Target: a DUF4252 domain-containing protein from Flavobacteriaceae.

Target sequence: MESSKLEFKTFMLCFAFFFSCFTICNAQKIFNCNDNAFKSNLELKSKIDTILNSSDLIQFGYDQKFKKSEKSNIIDIRYENLNHIKDLNSLEKSTVKYCIIRLKKYNAPIDLQVINALINLELIHIIIETDYSDTFSLLNIKNPNLLITYLISVPQ

Starting binder: GERERRRRFLEALRAALAEIEALKEAGGSPEEVLALKARLLEELRPFSSRLGLFDQSFFQYALRMTGTPADALIYVHRRKIEIVERRLAAEAA

Predicted complex (target, then binder):
Amino acid sequence: MESSKLEFKTFMLCFAFFFSCFTICNAQKIFNCNDNAFKSNLELKSKIDTILNSSDLIQFGYDQKFKKSEKSNIIDIRYENLNHIKDLNSLEKSTVKYCIIRLKKYNAPIDLQVINALINLELIHIIIETDYSDTFSLLNIKNPNLLITYLISVPQ
Amino acid sequence: GERERRRRFLEALRAALAEIEALKEAGGSPEEVLALKARLLEELRPFSSRLGLFDQSFFQYALRMTGTPADALIYVHRRKIEIVERRLAAEAA
Repeated sequence: MESSKLEFKTFMLCFAFFFSCFTICNAQKIFNCNDNAFKSNLELKSKIDTILNSSDLIQFGYDQKFKKSEKSNIIDIRYENLNHIKDLNSLEKSTVKYCIIRLKKYNAPIDLQVINALINLELIHIIIETDYSDTFSLLNIKNPNLLITYLISVPQ
Repeated sequence: GERERRRRFLEALRAALAEIEALKEAGGSPEEVLALKARLLEELRPFSSRLGLFDQSFFQYALRMTGTPADALIYVHRRKIEIVERRLAAEAA
């Protein structure tokens, strides 16, 4: 009994350690595109460049919605217009894999609750068009495998 | 100092915008506009390390909105000017 109780406590400590490590491994993957370390990720950089240069996407945030095809897999949207994602039909929501979100003014934390409706989303690229304070932080992302990149693009 | 660098940057941006507007008025082709875009980026790069990233982030967005390379480039440069003007005004306060 005493030996079994000690072994159980040791197992629970090891399990707690694994759980802690597992939780760290599941942390949201967020990359700052302004960092020099980002340069070494040529595949991700190339993917972002391709997305930014696409002519086949859904664009929100102006007088009219731009959409080239029913199978556009990219959304380009201003943060203040994120609720318009709710206006997409089921096919559009399931087809979108990439989302560009543009911040015109400081807003932290960034609330991405609406983005969870895009069930096949693989990457969010956030473009910050203003000076941004110390801490980049996000709220309400349910998919831990979603890749998030951000870029502060303000000229200095 | 930093305020003087931004003043020179603003002057250079305004000169760049005038060149773009002049090329548009002269009926410059999309190829000529894209060549001007590349040249201006190199001329302006000493003022700010983020200009390449700004252009990369905004040119296609502006092109989709405006419809032509010339108007897209004008839009992008007006945005740069607005940002630098706001920073200069904030420093004066």

Every structure and every outcome below comes from computation; no binding has been measured.

## Candidate 1: L to V at position 53

Predicted effect on affinity, L to V at position 53: detrimental. The incumbent, for now the starting binder, stays. L53 sits in the loop between the binder's second and third helices, where it rests against the target's L151. With V53 the model finds no reliable placement for the binder. Valine is also greasy but smaller, so it may cover L151 less well in this pose.

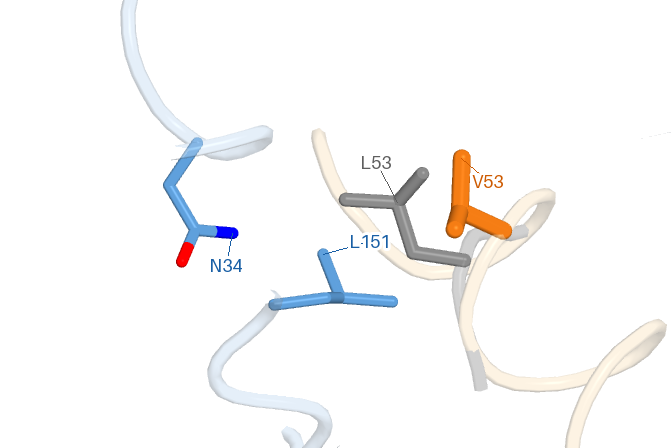
L to V at position 53, with the old side chain in gray, the new one in orange and target residues N34 and L151 in blue. Throughout, dashed lines are the polar contacts of just the one model drawn; the text goes by what most predictions agree on, which may be fewer bonds.

## Candidate 2: F to Y at position 47

Scored: F to Y at position 47. Verdict: a heavy predicted loss, so the incumbent stays. F47 lies near the end of the binder's helix 2 and has no lasting contact with the target. Tyrosine keeps the ring and adds a hydroxyl, yet the modelled pose is no longer dependable. The contacts don't explain why.

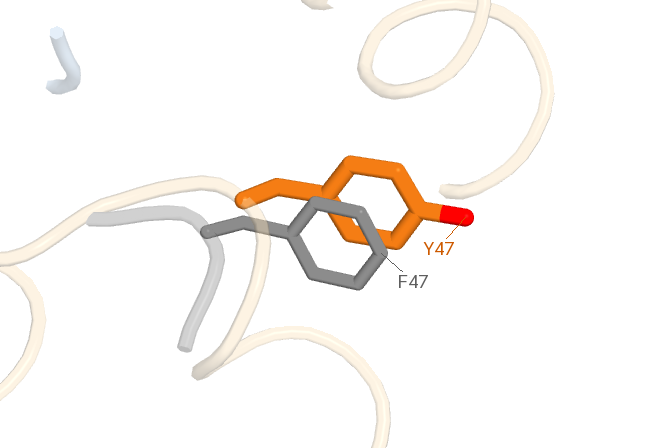
F to Y at position 47, where no target residue is close enough to be drawn.

## Candidate 3: F to N at position 47

With F to N at position 47, the binder is predicted to rank far below the incumbent, which is kept. This edit swaps the large aromatic ring for a small polar side chain. Again the model cannot settle on a pose, and again the contacts offer no explanation, since F47 was not steadily touching the target to begin with.

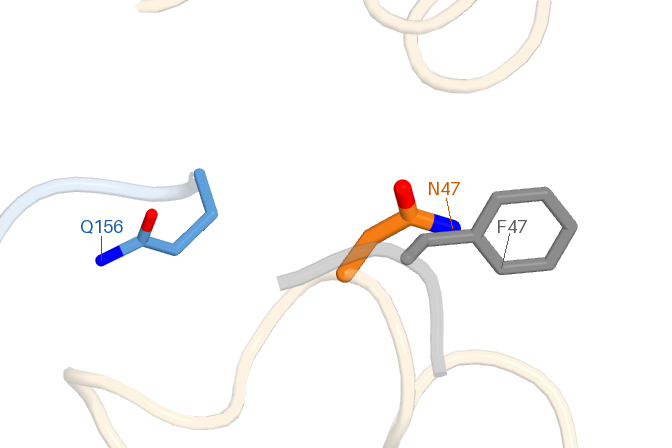
F to N at position 47, with target residue Q156.

## Candidate 4: R to Y at position 64

If R to Y at position 64 were made, binding would probably be badly compromised, by this prediction. The incumbent stays. R64, in the binder's helix 3, does several jobs at once: a salt bridge with the target's D76, hydrogen bonds to Q59 and to the backbone of S54, and packing against L57, Q59 and F66. It does all this despite the like charge of the target's R102 nearby. Tyrosine's variant has no trustworthy pose. A likely reason is charge: tyrosine is neutral and cannot replace the salt bridge.

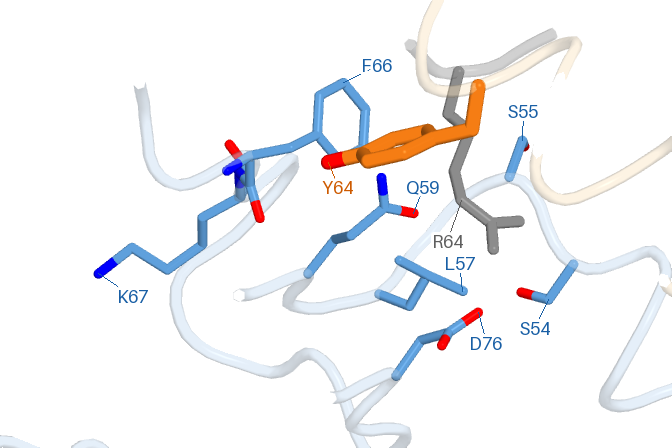
R to Y at position 64, the variant laid onto the earlier design's pose, with target residues S54, S55, L57, Q59, F66, K67 and D76.

## Candidate 5: F to N at position 54 and R to W at position 64

If the binder takes on F to N at position 54 together with R to W at position 64, its engagement with the target is predicted to be severely impaired. The incumbent stays. F54, in the loop, lies against the target's S153 and P155, while R64 holds the contacts just described. The model gives the double variant no firm pose. Tryptophan, like tyrosine, lacks the charge to pair with D76, but the two edits came together, so the loss can't be assigned to either.

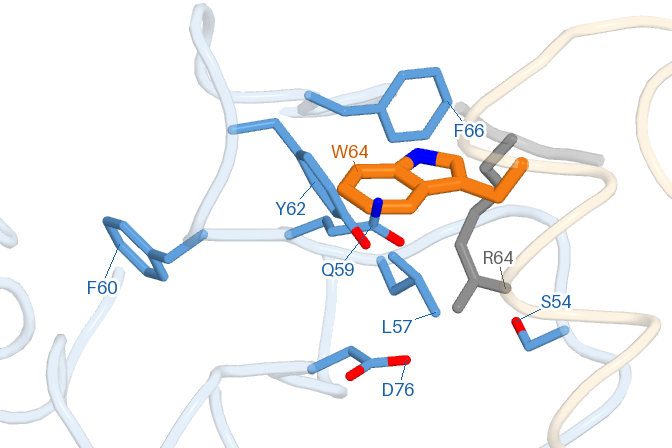
R to W at position 64, the variant laid onto the earlier design's pose, with target residues S54, L57, Q59, F60, Y62, F66 and D76.

## Candidate 6: Q to P at position 56

Predicted effect on affinity, Q to P at position 56: beneficial. P56 is carried forward in a new incumbent. Q56 opens helix 3, hydrogen-bonds to the target's D49 and leans on L52. P56 gives up both and only grazes Q156. Meanwhile the whole pose shifts: the binder's R6 gains a salt bridge with D131, and L53 reaches N34 and makes a backbone hydrogen bond to S153. Contacts from F9, S48 and R50 are lost in exchange. Proline is often at home in a helix's first turn, so it may help by steadying the binder rather than by touching the target.

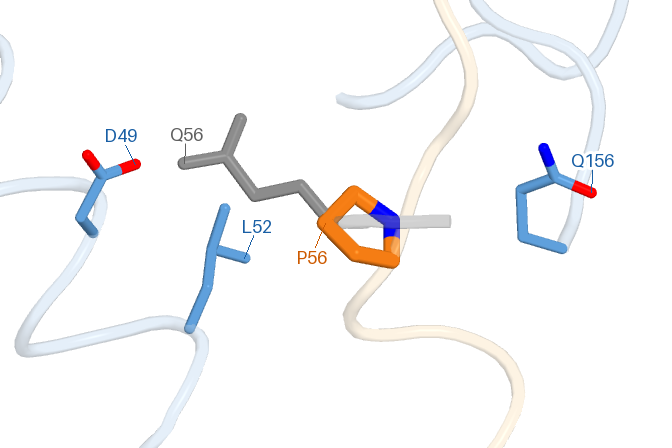
Q to P at position 56, with target residues D49, L52 and Q156.

## Candidate 7: D to W at position 55

Scored: D to W at position 55. Verdict: a heavy predicted loss, and the incumbent stays. D55, in the loop just before helix 3, forms a salt bridge with the target's R102 and lies against I127, while its backbone hydrogen-bonds to S153, V154 and Q156. With W55 the pose cannot be trusted. Tryptophan is bulky and uncharged, so it probably forfeits the pairing with R102.

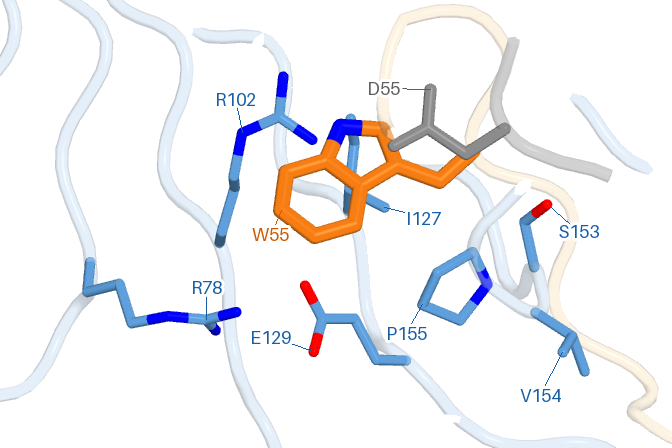
D to W at position 55, the variant laid onto the earlier design's pose, with target residues R78, R102, I127, E129, S153, V154 and P155.

## Candidate 8: F to W at position 58

With F to W at position 58, the binder is predicted to rank far below the incumbent, which is retained. F58, in helix 3, sits against the target's P155. Tryptophan is also aromatic and greasy, but the model no longer places the binder with any assurance. The larger double ring may simply be too big for the space.

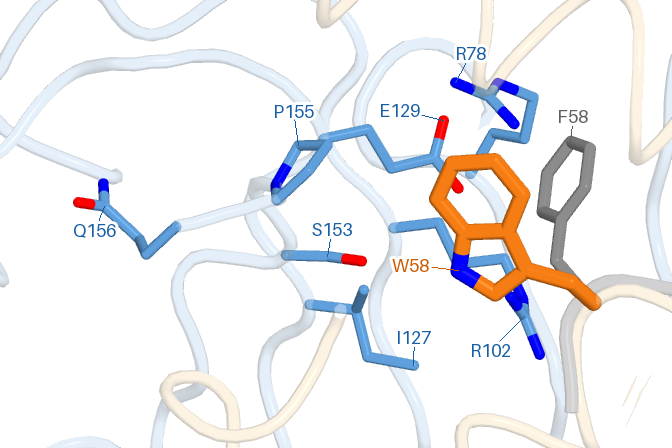
F to W at position 58, with target residues R78, R102, I127, E129, S153, P155 and Q156.

## Candidate 9: L to V at position 53, on the current incumbent

If L to V at position 53 were made now, binding would probably be improved, by this prediction. V53 joins P56 in the new incumbent. The same edit was predicted to hurt the starting binder, but the pose has since moved. V53 keeps its hold on the target's L151 and its backbone hydrogen bond to S153, and loses only N34. D55 also drops a backbone hydrogen bond with Q156. The contacts show losses and no gains, so they don't explain the improvement.

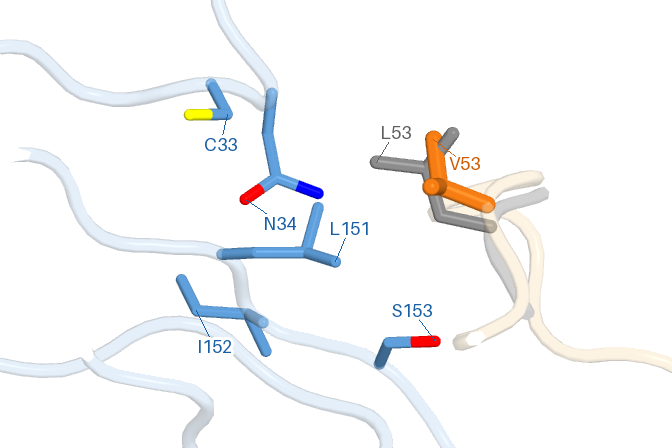
L to V at position 53 in the later design, with target residues C33, N34, L151, I152 and S153.

## Candidate 10: D to E at position 55

If the binder takes on D to E at position 55, its engagement with the target is predicted to be severely impaired. The incumbent stays. Glutamate carries the same charge on a longer side chain, yet E55 loses the salt bridge with the target's R102 and the contact with I127, and only brushes Q156. V53's backbone hydrogen bond to S153 goes too, though F58 gains contact with E129. The extra length probably spoils the fit, so charge alone does not seem to be enough here.

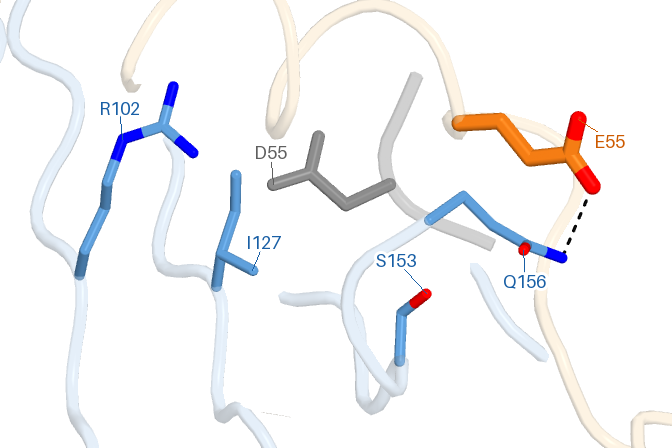
D to E at position 55, with target residues R102, I127, S153 and Q156.

## Candidate 11: F to Y at position 59

Predicted effect on affinity, F to Y at position 59: about none. The incumbent stays. F59, in helix 3, has no lasting contact with the target, and Y59 does little more than graze Q156. Adding a hydroxyl where so little is touched would be expected to change little.

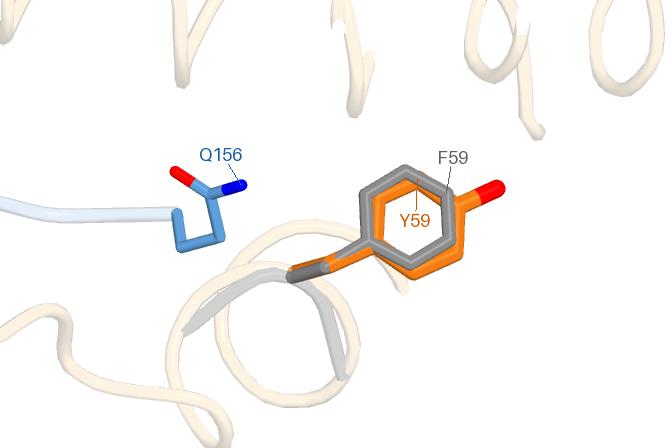
F to Y at position 59, with target residue Q156.

## Candidate 12: F to Y at position 47 and Y to E at position 75

Scored: F to Y at position 47 with Y to E at position 75. Verdict: a predicted gain, and both edits are carried forward. Position 47 has no lasting target contact before or after. Y75, in helix 4, had packed against the target's Y62 and hydrogen-bonded to R78; E75 does neither. Elsewhere, L51, V53 and F54 all gain contact with V154, while R6 loses its salt bridge with D131. That firmer grip on V154 may account for the gain, but nothing separates the two edits. Y47 alone was predicted to hurt the starting binder badly, so its role here stays open.

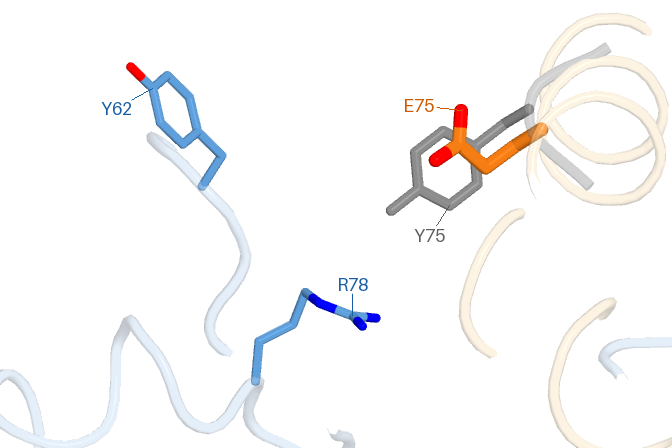
Y to E at position 75, with target residues Y62 and R78.

## Candidate 13: K to L at position 80

With K to L at position 80, the binder is predicted to rank far below the incumbent, which stays. K80, in helix 4, hydrogen-bonds to the target's Q156. L80 rests on P155 instead, the pose shifts, and L51 and V53 lose their contacts with V154. Leucine's side chain cannot hydrogen-bond, which probably contributes to the loss.

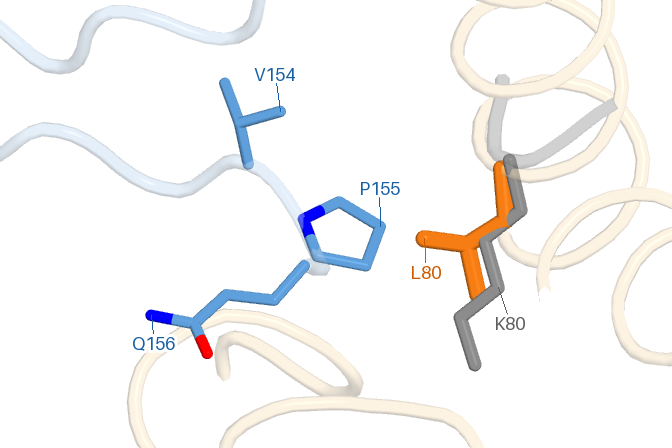
K to L at position 80, with target residues V154, P155 and Q156.

## Candidate 14: R to F at position 64

If R to F at position 64 were made, binding would probably be badly compromised, by this prediction. The incumbent stays. F64 does find greasy company, settling against the target's Q59, F60, G61 and F66. But the salt bridge with D76 and the hydrogen bond to Q59 are gone. Packing alone apparently does not make up for the lost charge.

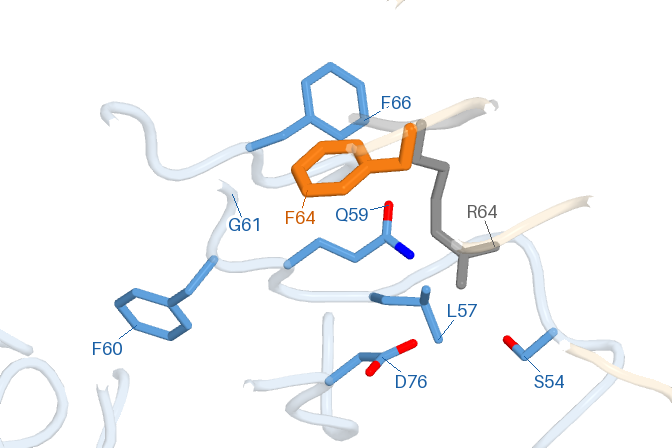
R to F at position 64, with target residues S54, L57, Q59, F60, G61, F66 and D76.

## Candidate 15: L to F at position 51 and F to K at position 58

If the binder takes on L to F at position 51 together with F to K at position 58, its engagement with the target is predicted to be severely impaired. The incumbent stays. L51, in helix 2, touches the target's D131 and V154; F58 covers E129 and P155. The double variant has no dependable pose. Lysine trades an aromatic ring for a flexible charged chain, which may suit P155 poorly, but the edits can't be judged separately.

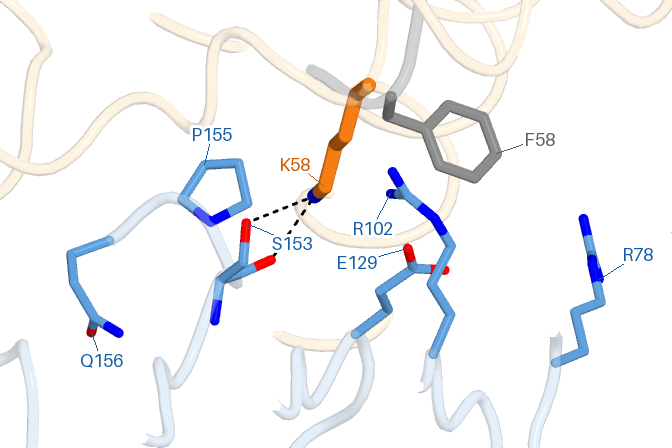
F to K at position 58, with target residues R78, R102, E129, S153, P155 and Q156.

## Candidate 16: D to L at position 55 and F to Y at position 59

Predicted effect on affinity, D to L at position 55 with F to Y at position 59: strongly detrimental. The incumbent stays. D55 still pairs with the target's R102, and leucine has no charge to do so. The model finds no convincing pose. Y59 alone was close to neutral in an earlier incumbent, which points towards L55 without proving it.

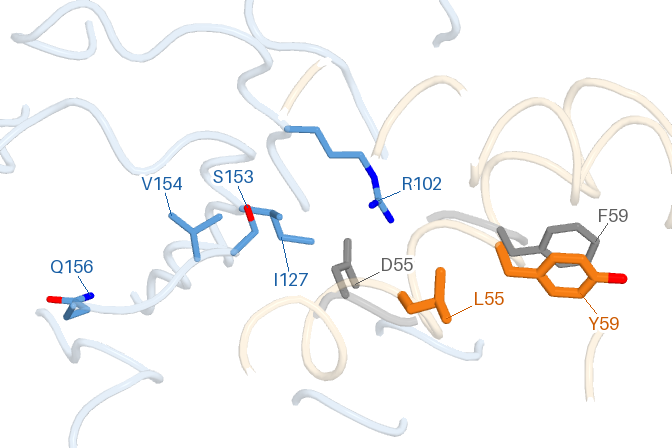
D to L at position 55 and F to Y at position 59, with target residues R102, I127, S153, V154 and Q156.

## Candidate 17: F to Y at position 58

Scored: F to Y at position 58. Verdict: neutral, by prediction, and the incumbent stays. Y58 keeps the contacts F58 had with the target's E129 and P155. Around it, I83 trades V154 for P155, and D55 loses I127. Tyrosine is close to phenylalanine in size and still aromatic, which probably explains the small effect.

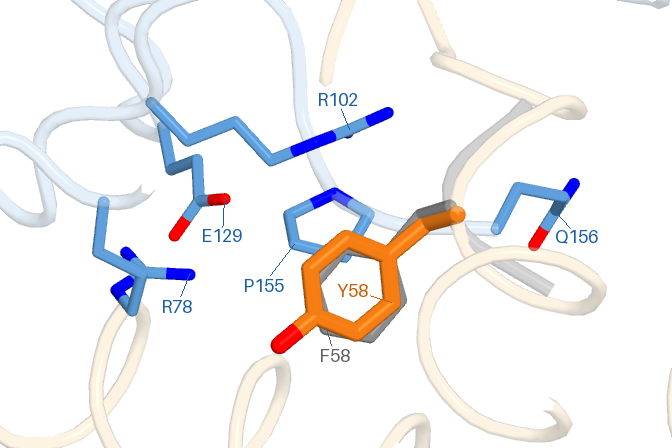
F to Y at position 58, with target residues R78, R102, E129, P155 and Q156.

## What this target wants from a binder

The best design overall is the incumbent set by candidate 12, carrying P56, V53, Y47 and E75. It is predicted to rank far better than the starting binder.

Best design: GERERRRRFLEALRAALAEIEALKEAGGSPEEVLALKARLLEELRPYSSRLGVFDPSFFQYALRMTGTPADALIEVHRRKIEIVERRLAAEAA

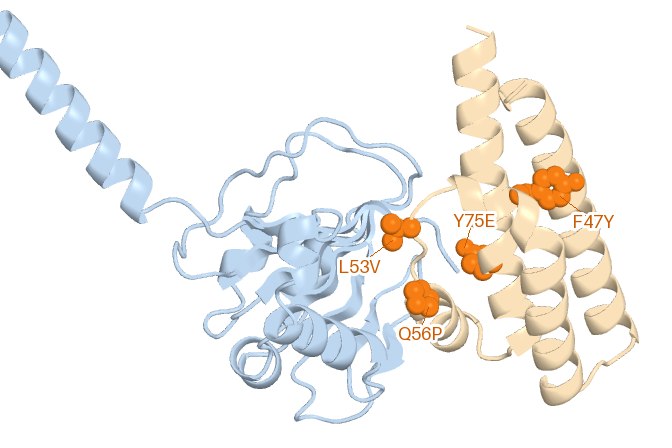
The whole final complex, with the target in pale blue, the binder in pale orange and the side chains that differ from the start as orange spheres.

The predictions favor two charged anchors. Position 55 wants aspartate, to pair with the target's R102: glutamate and tryptophan each fare far worse, as does leucine alongside a second edit. Position 64 wants arginine, to pair with D76 and hydrogen-bond to Q59: tyrosine and phenylalanine fail there, as does tryptophan in a double edit. Avoid trading either charge for bulk.

The target's final stretch, from L151 to Q156, favors a mix of greasy and polar partners. Position 58 wants an aromatic ring of modest size against P155: phenylalanine and tyrosine serve about equally, while tryptophan does not. Position 80 favors lysine, which reaches Q156, over leucine. L51 and F54 also line this stretch, but they were changed only alongside other edits, so their needs are less certain.

Other positions depend on their surroundings. Valine at 53 is predicted to help only once proline is at 56, where giving up direct contacts comes with a better pose. Tyrosine at 47 and glutamate at 75 are favored as a pair, with neither one's share known. Position 59 tolerates tyrosine, at least on its own.